# Substitutions in a nanobody against a HAD hydrolase-like protein

The target is a HAD hydrolase-like protein from Campylobacterales.

Target sequence: MINIENIKNIIFDFDGVILDSVELKTQSFAELFKEFTKNKVQELVKYHIQNCGISRYHKIQYFFENILCEEISDKEILNYAKLYSQLTKEKI

Starting nanobody, numbered sequentially rather than by an antibody scheme: DVQLVESGGGLVHPGGSLRLSCAASGRTFSRYNMGWFRQAPGKDREFVAAIRRSDGSTYYADSVQGRFTISRDNDKNSVYLQMNSLKPEDTAVYYCAAVRLPLSFDDESQYVYWGRGTQVTVSS

This is the structural model for those sequences.
């Protein structure tokens, strides 16, 4: 189980204004994939936190192909990356 | 990719009924949320109905609630729109659309795959 309070503590350092960007991105992934079981979404959150340098496109692909074991098209990945970015912007 | 082909459109009198079908191919149909949208001449495309992939929950625009019924058959890779008590204002091209994970079922910009549409004309 990811500790939300610890995630909030990690995010603070942005141009004199502290933003919880890891928490915002984590919430965005959780919201984007909320129709899937809690177990699968938590695996993605763990992967996301452990792989900060990997793009949102790769994280989305990883969720479908490696966590769900389902194929996903490039068109779908691009669509979900847009939705993810929209969710993240809305939480700022 | 998913290909969507609508059928069942046509000309019908006011008060009549039509059943639209949308056949899907290319990927596992049961993994997609499905929606119907429509576009009347000179108007923006608008939401009609949607059905969730996970539990079959249905959503309807206010203008069609109680008259239209969306359903799906995962064995036939198809979604249907039963349209009853049709009115002249239901005249439009009807589009089938698909997406894995919409945030809002009524937001057309979230749907990834679209059919070419089928014409429904309600006229005396």
């Amino acid at each position: 189980m990811i500790n939300i309070e610890n995630i909030k503590n990690i995010i603070f350092d942005f141009d004199g204004v502290i933003l919880d960007s890891v928490e915002l991105k984590t919430q965005s992934f959780a919201e984007l994939f909320k129709e899937f079981t809690k177990n699968k979404v938590q695996e993605l959150v763990k992967y996301h936190i452990q792989n900060c340098g990997i793009s949102r496109y790769h994280k989305i692909q990883y969720f479908f192909e490696n966590i769900l074991c389902e194929e996903i098209s490039d068109k779908e990945i691009l669509n979900y990356a847009k939705l993810y970015s929209q969710l993240t912007k809305e939480k700022i | 990719d998913v290909q969507l082909v609508e059928s069942g459109g046509g000309l019908v009198h006011p008060g009549g009924s039509l059943r639209l079908s949308c056949a899907a191919s290319g990927r596992t149909f049961s993994r997609y949320n499905m929606g119907w949208f429509r576009q009347a001449p000179g108007k923006d495309r608008e939401f009609v109905a949607a059905i969730r992939r996970s539990d079959g929950s249905t959503y309807y625009a206010d203008s069609v609630q109680g008259r239209f019924t969306i359903s799906r058959d995962n064995d036939k890779n198809s979604v249907y729109l039963q349209m009853n008590s049709l009115k002249p204002e239901d005249t439009a091209v009807y589009y089938c659309a698909a997406v894995r994970l919409p945030l809002s079922f009524d937001d057309e910009s979230q749907y990834v795959y679209w059919g070419r549409g089928t014409q429904v004309t309600v006229s005396s």

All structures and binding changes here are computed predictions, not laboratory measurements.

## CDR3 and the neighbouring loops

Problem: What does R53F/Y113N, in the binder's CDR2 and CDR3, do?

Solution: The mutant is predicted to bind far worse. In the parent, the best design so far, R53 forms a salt bridge with target E35, and Y113 hydrogen-bonds to target S73 and rests against E76. Neither replacement can be placed reliably, so the blame cannot be divided.

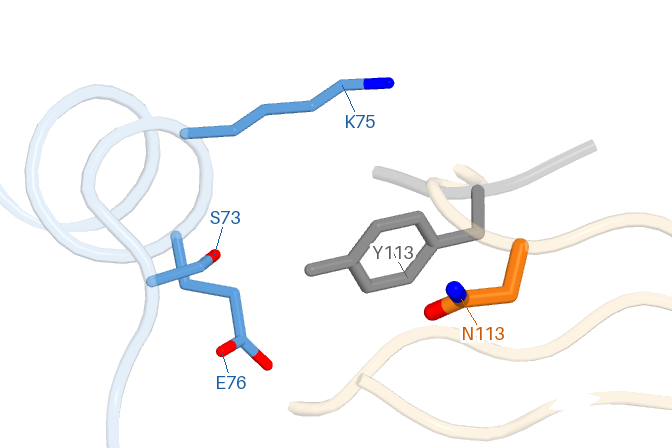
Y113N near target S73, K75 and E76, with the old side chain gray, the new one orange and target residues blue. The close-ups each come from a single predicted structure, whose polar contacts are dashed; only those that persist from model to model count as bonds in the text.

Problem: How does L101F/L103F in CDR3 fare?

Solution: The modelled interface deteriorates sharply, leaving the binding position uncertain. The parent's L101 meets target F33, F36 and Y80, and its L103 meets target L83 and L87. Two rigid rings may fit this hydrophobic surface poorly.

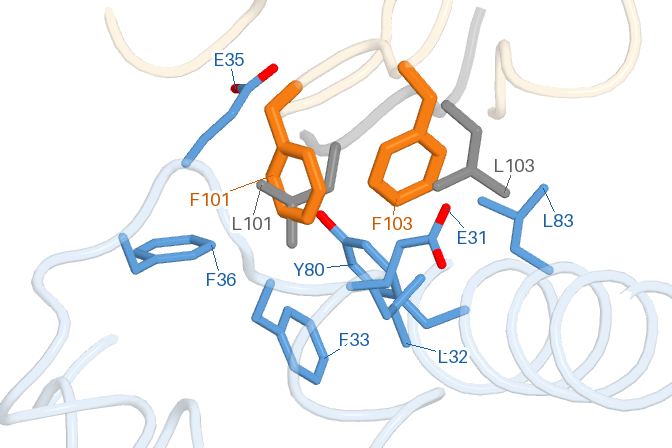
L101F/L103F with target L32, F33, F36, Y80 and L83.

Problem: What follows from S54P/L103N, in CDR2 and CDR3?

Solution: The pair is predicted to be damaging. Proline loses serine's faint contact with target E35, and polar N103 leaves the target's leucines to graze N79 and K82. The binder shifts and its L101 loses target F33 and F36, suggesting that a hydrophobic anchor is missing.

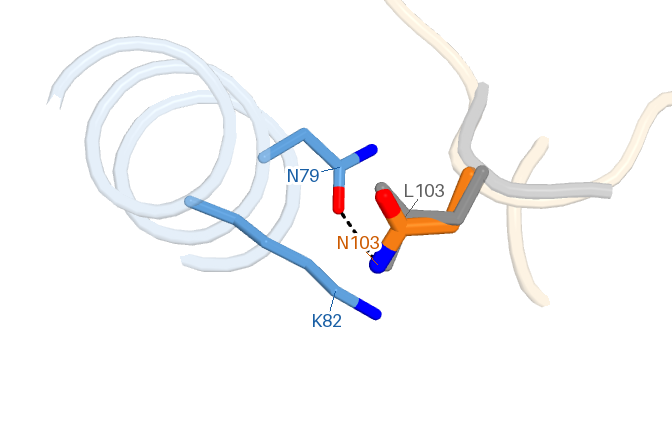
L103N near target N79 and K82, with the old binder laid onto the new pose.

Problem: What happens with R53F/S54N/L101V?

Solution: Predicted binding is worse. F53 keeps contact with target F36 but cannot form the salt bridge to E35. N54 hydrogen-bonds to that glutamate's backbone, and V101 adds target L32. The lost charge might outweigh these gains here, but no substitution is isolated.

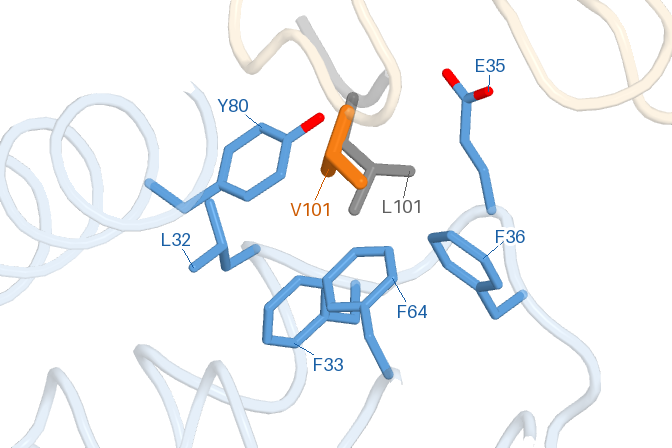
L101V among target L32, F33, F36 and Y80.

Problem: What is the effect of V99I/Y113F in CDR3?

Solution: The modelled interface deteriorates. I99 loses valine's marginal contact with target N79 and Y80. F113 still lies against target E76 but lacks the hydroxyl for bonding to S73, a plausible cost. Binder R53 also loses its salt bridge.

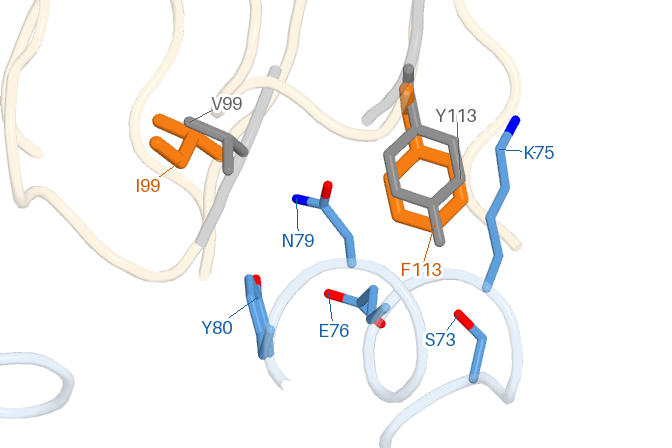
V99I/Y113F with target S73, E76, N79 and Y80.

Problem: How does Y32K/Y113Q, in CDR1 and CDR3, compare?

Solution: It is predicted to bind much worse. Both of the parent's tyrosines lie against target E76, with Y32 hydrogen-bonded to it. Flexible polar chains may be poor stand-ins for the rings, though the mutant yields no dependable complex to inspect.

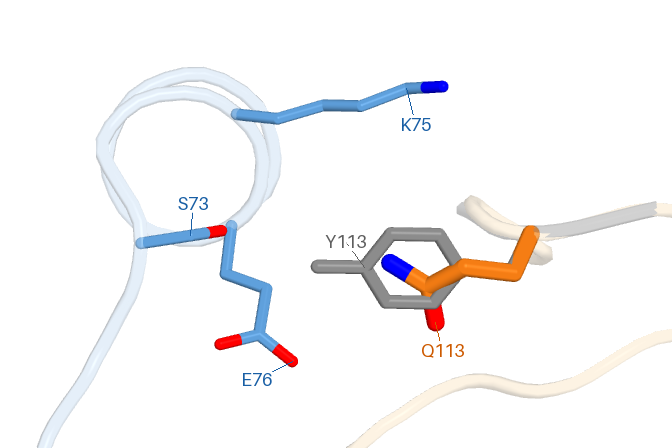
Y113Q near target S73, K75 and E76, with the mutant laid onto the parent's pose.

Problem: What about R52Y/L101F, in CDR2 and CDR3?

Solution: This mutant is predicted to bind worse. Y52 loses arginine's light contact with target E35. F101 trades target F33 for F64, while binder R100 loses its backbone bond to target Y80 and binder L103 leaves target L83. The larger ring may displace its neighbours.

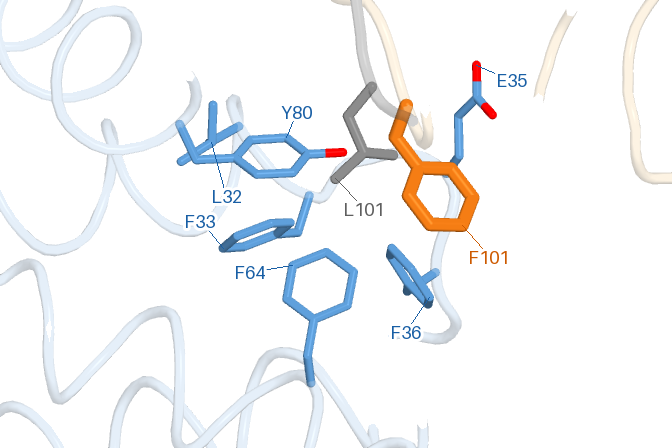
L101F among target F33, F36, F64 and Y80.

Problem: What does S54N/V99T/L101V do?

Solution: The modelled interface improves, and this mutant becomes the parent. N54 bonds to the backbone of target E35, T99 grazes target Y80, and V101 exchanges target F36 for L32. Further along CDR3, S109 gains a backbone bond to target N79, and V112 reaches target E76 and Y80.

The loop may seat better overall, despite losses that include binder R53's salt bridge. S54N/L101V also appeared in a losing mutant with R53F, so its value seems to depend on context.

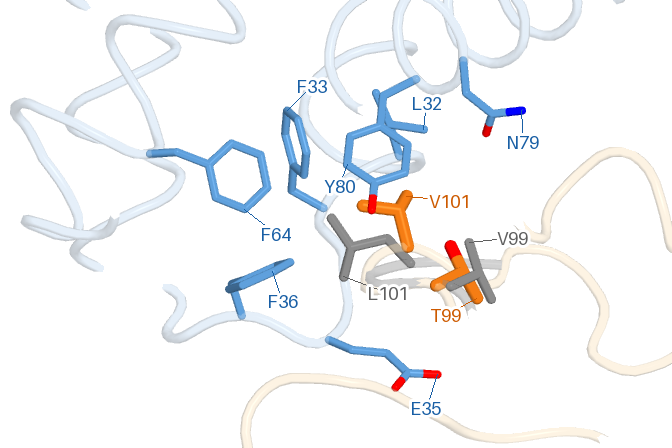
V99T/L101V with target L32, F33, F36, N79 and Y80.

## Around binder positions 100 to 103

Problem: How does P102Y in CDR3 fare?

Solution: It is predicted to be advantageous and is carried forward. Proline only skims target E35, whereas tyrosine rests against it, and binder N33 gains a hydrogen bond to the same glutamate. Either the added surface or the release of proline's backbone constraint could be responsible.

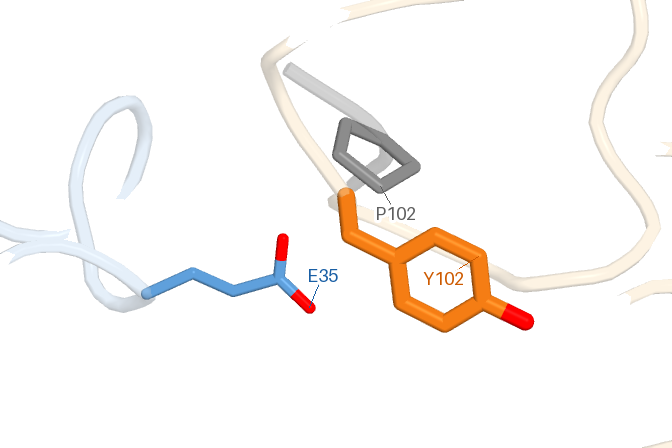
P102Y beside target E35.

Problem: What follows from L103M, one residue along?

Solution: Predicted binding is far worse. Leucine spans target E31, L32, L83 and L87, while methionine retains only L32 and L87. Binder N33 and R52 also lose contacts with target E35. Both side chains are hydrophobic, so leucine's branched shape probably matters.

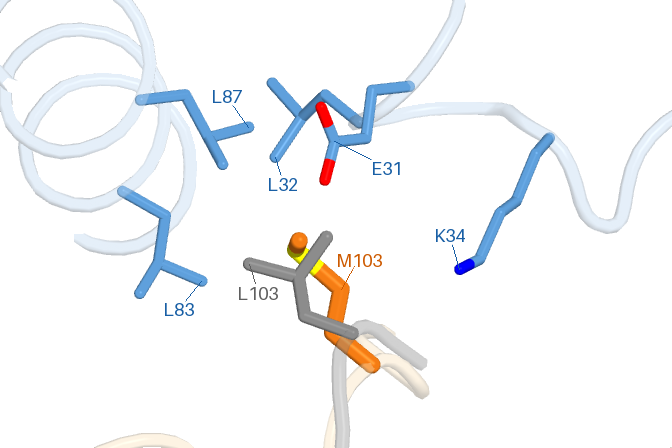
L103M with target E31, L32, L83 and L87.

Problem: What happens with R53I/R100H?

Solution: The modelled interface deteriorates greatly. The parent's R100 forms salt bridges with target E70 and E76 and bonds to the backbone of E71. Shorter, largely neutral histidine manages only a hydrogen bond to E76 within this acidic cluster. I53 also loses target F36, so both substitutions may contribute.

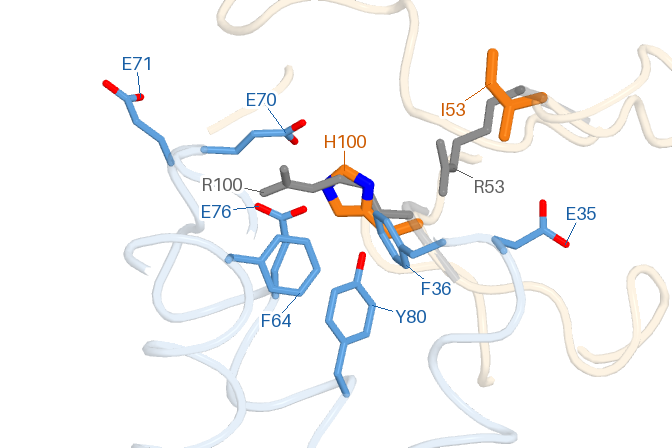
R53I/R100H with target E35, F36, E70, E71 and E76.

Problem: How does R27K/R100Y/Y111Q, in CDR1 and CDR3, compare?

Solution: It is predicted to be highly damaging, and no trustworthy arrangement emerges. In the parent, R27 pairs with target E71 and Y111 merely brushes target N79. Removing binder R100's charge from the acidic cluster is a likely cause, though it is not isolated here.

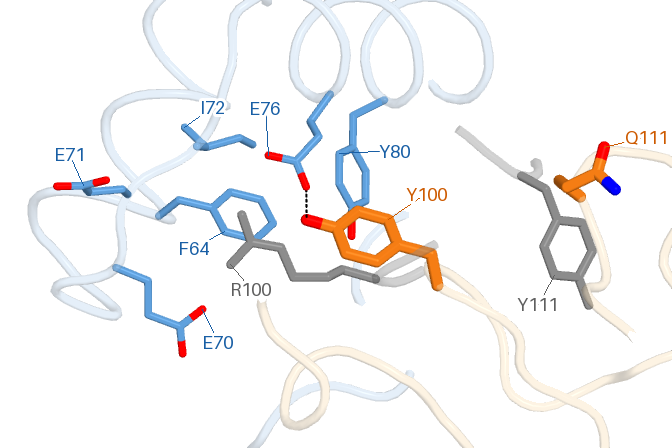
R100Y/Y111Q with target F64, E70, E71, E76 and Y80.

## The CDR1 and CDR2 side

Problem: What does N33K in CDR1 do?

Solution: The mutant is predicted to bind far worse. Asparagine hydrogen-bonds to target E35, but lysine finds no lasting partner despite its complementary charge. Binder R52, R53 and N54 lose contacts with target E35 and F36, suggesting that the long chain disturbs CDR2.

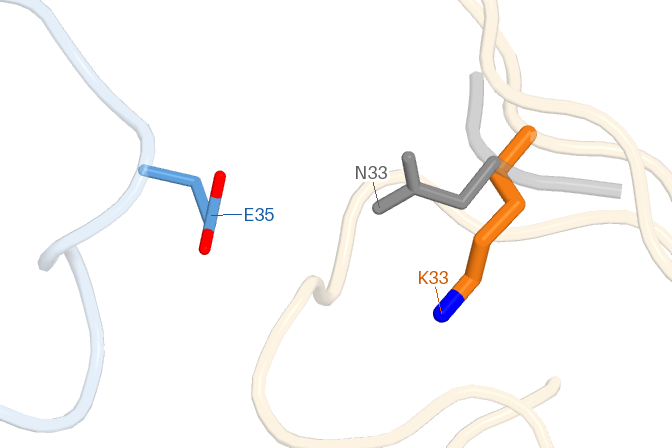
N33K near target E35.

Problem: What about N33H/V112S, in CDR1 and CDR3?

Solution: The pair is predicted to be tolerated, with little change, and the parent stays. Histidine preserves the bond to target E35. Serine replaces valine's contacts with target K75, E76, N79 and Y80 by a hydrogen bond to N79. Gains and losses may roughly cancel.

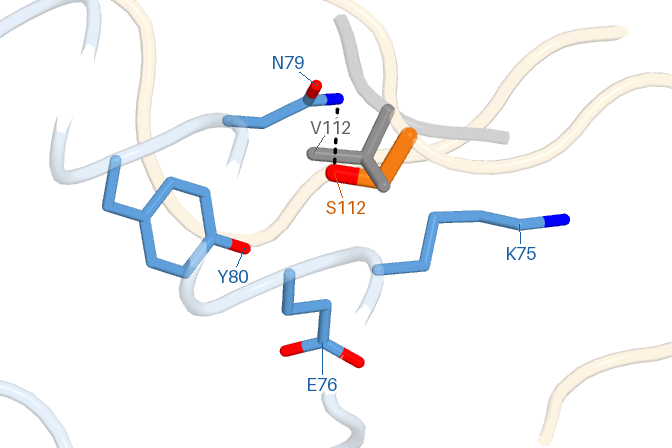
V112S with target K75, E76, N79 and Y80.

Problem: What is the effect of R27K alone?

Solution: Predicted binding is about the same, and the substitution is not kept. Lysine gives up the salt bridge to target E71, while binder R53 gains one to target E35. The original bridge appears dispensable, or at least replaceable.

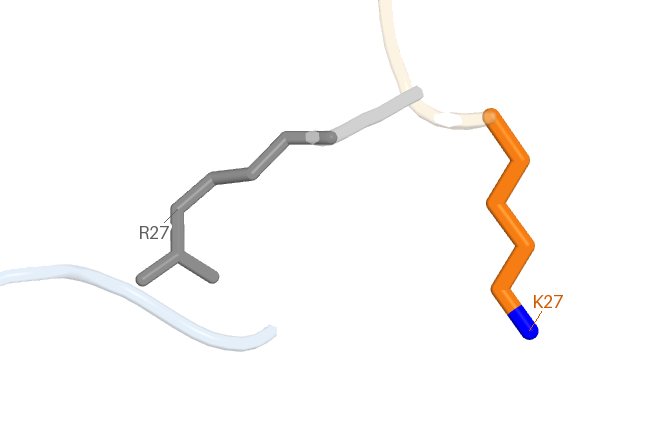
R27K, with the old binder laid onto the new pose and no target residue near enough to draw.

Problem: How does R31N/R53H, in CDR1 and CDR2, fare?

Solution: The modelled interface deteriorates. N31 loses arginine's salt bridge to target E70, H53 loses target F36, and binder N54 no longer bonds to the backbone of target E35. Reduced charge and shorter reach could both matter.

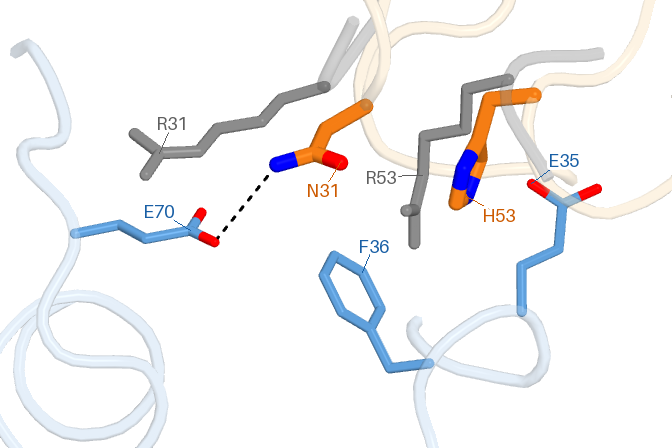
R31N/R53H with target E35, F36 and E70.

Problem: What happens with R53F/Y102L?

Solution: This mutant is predicted to bind better and becomes the parent. F53 lies against target E35 as well as F36, while L102 has less contact with E35 than tyrosine did. Binder R31 gains target F36 and binder T99 bonds to target Y80, although binder R27 and Y32 lose contacts.

An aromatic ring plausibly suits target F36, but the credit belongs to the pair, since R53F also occurred in losing mutants of the starting design.

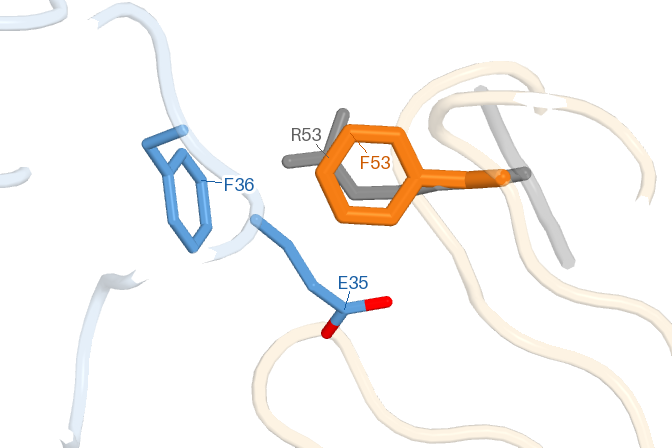
R53F beside target E35 and F36.

## The centre of CDR3

Problem: What follows from V101L/L103F?

Solution: It is predicted to be very damaging. L101 keeps valine's partners and adds target F64, but F103 retains only target L87, losing L32 and L83. Poor fit at binder position 103 would agree with the L103M result, though L101 may share the blame.

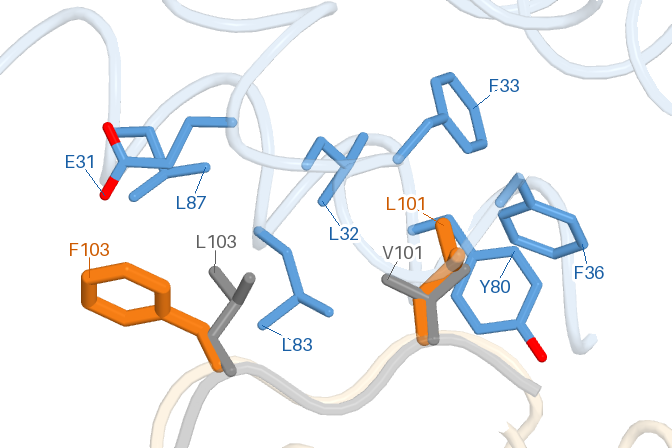
V101L/L103F among target L32, F33, F36, Y80, L83 and L87.

Problem: What does R100L do?

Solution: Predicted binding is much worse. Leucine preserves contact with target F64 and the backbone bond to Y80, but loses the salt bridges to E70 and E76 and the bond to E71's backbone. This single substitution points to arginine's charged tip as the important feature.

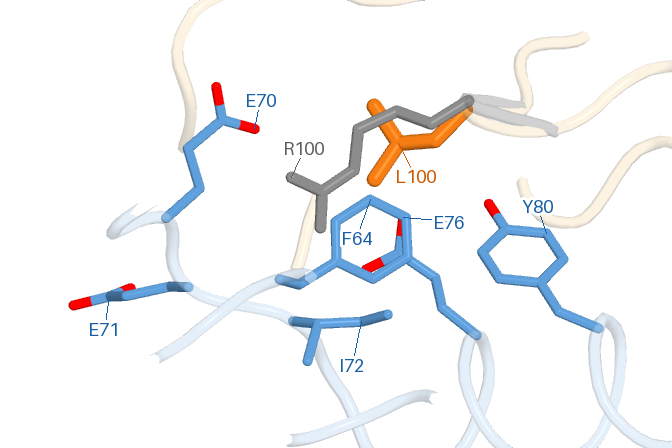
R100L with target F64, E70, E71, E76 and Y80.

## The whole interface

The best design carries R53F/S54N/V99T/L101V/P102L and is predicted to bind far better than the start, with a confidently modelled interface.

Final sequence: DVQLVESGGGLVHPGGSLRLSCAASGRTFSRYNMGWFRQAPGKDREFVAAIRFNDGSTYYADSVQGRFTISRDNDKNSVYLQMNSLKPEDTAVYYCAATRVLLSFDDESQYVYWGRGTQVTVSS

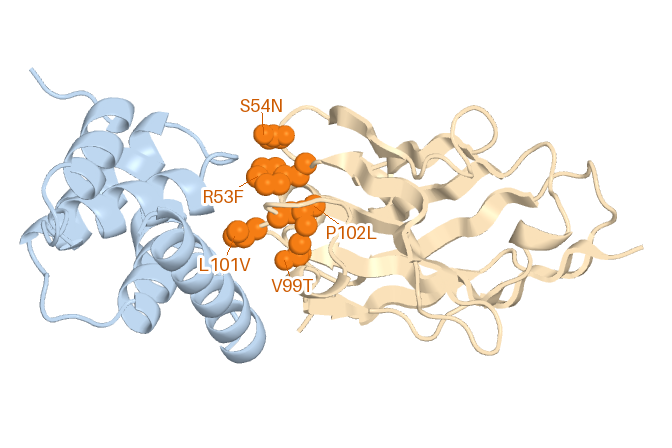
The final complex, with the target pale blue, the binder pale orange and side chains that differ from the start as orange spheres.

The predictions favor a binder anchored by CDR3, with arginine at 100 to reach target E70, E71 and E76, and leucine at 103 to fit target L32, L83 and L87. In the best combination, compact V101 meets target L32, F33, F36 and Y80, while the hydroxyl-bearing T99 and Y113 bond to target Y80 and S73 respectively.

Around target E35 and F36, they favor a modestly sized hydrogen-bonding residue at binder position 33, asparagine or perhaps histidine. Binder F53 and N54 cover this patch, and binder R31 pairs with target E70, although the evidence for these comes only from combined substitutions.

They disfavor replacing binder R100 or L103, or putting lysine at 33. Less certainly, they also argue against phenylalanine at 101 and against removing Y113. Matching charge or hydrophobicity appears to help only when the side chain's length and shape also fit.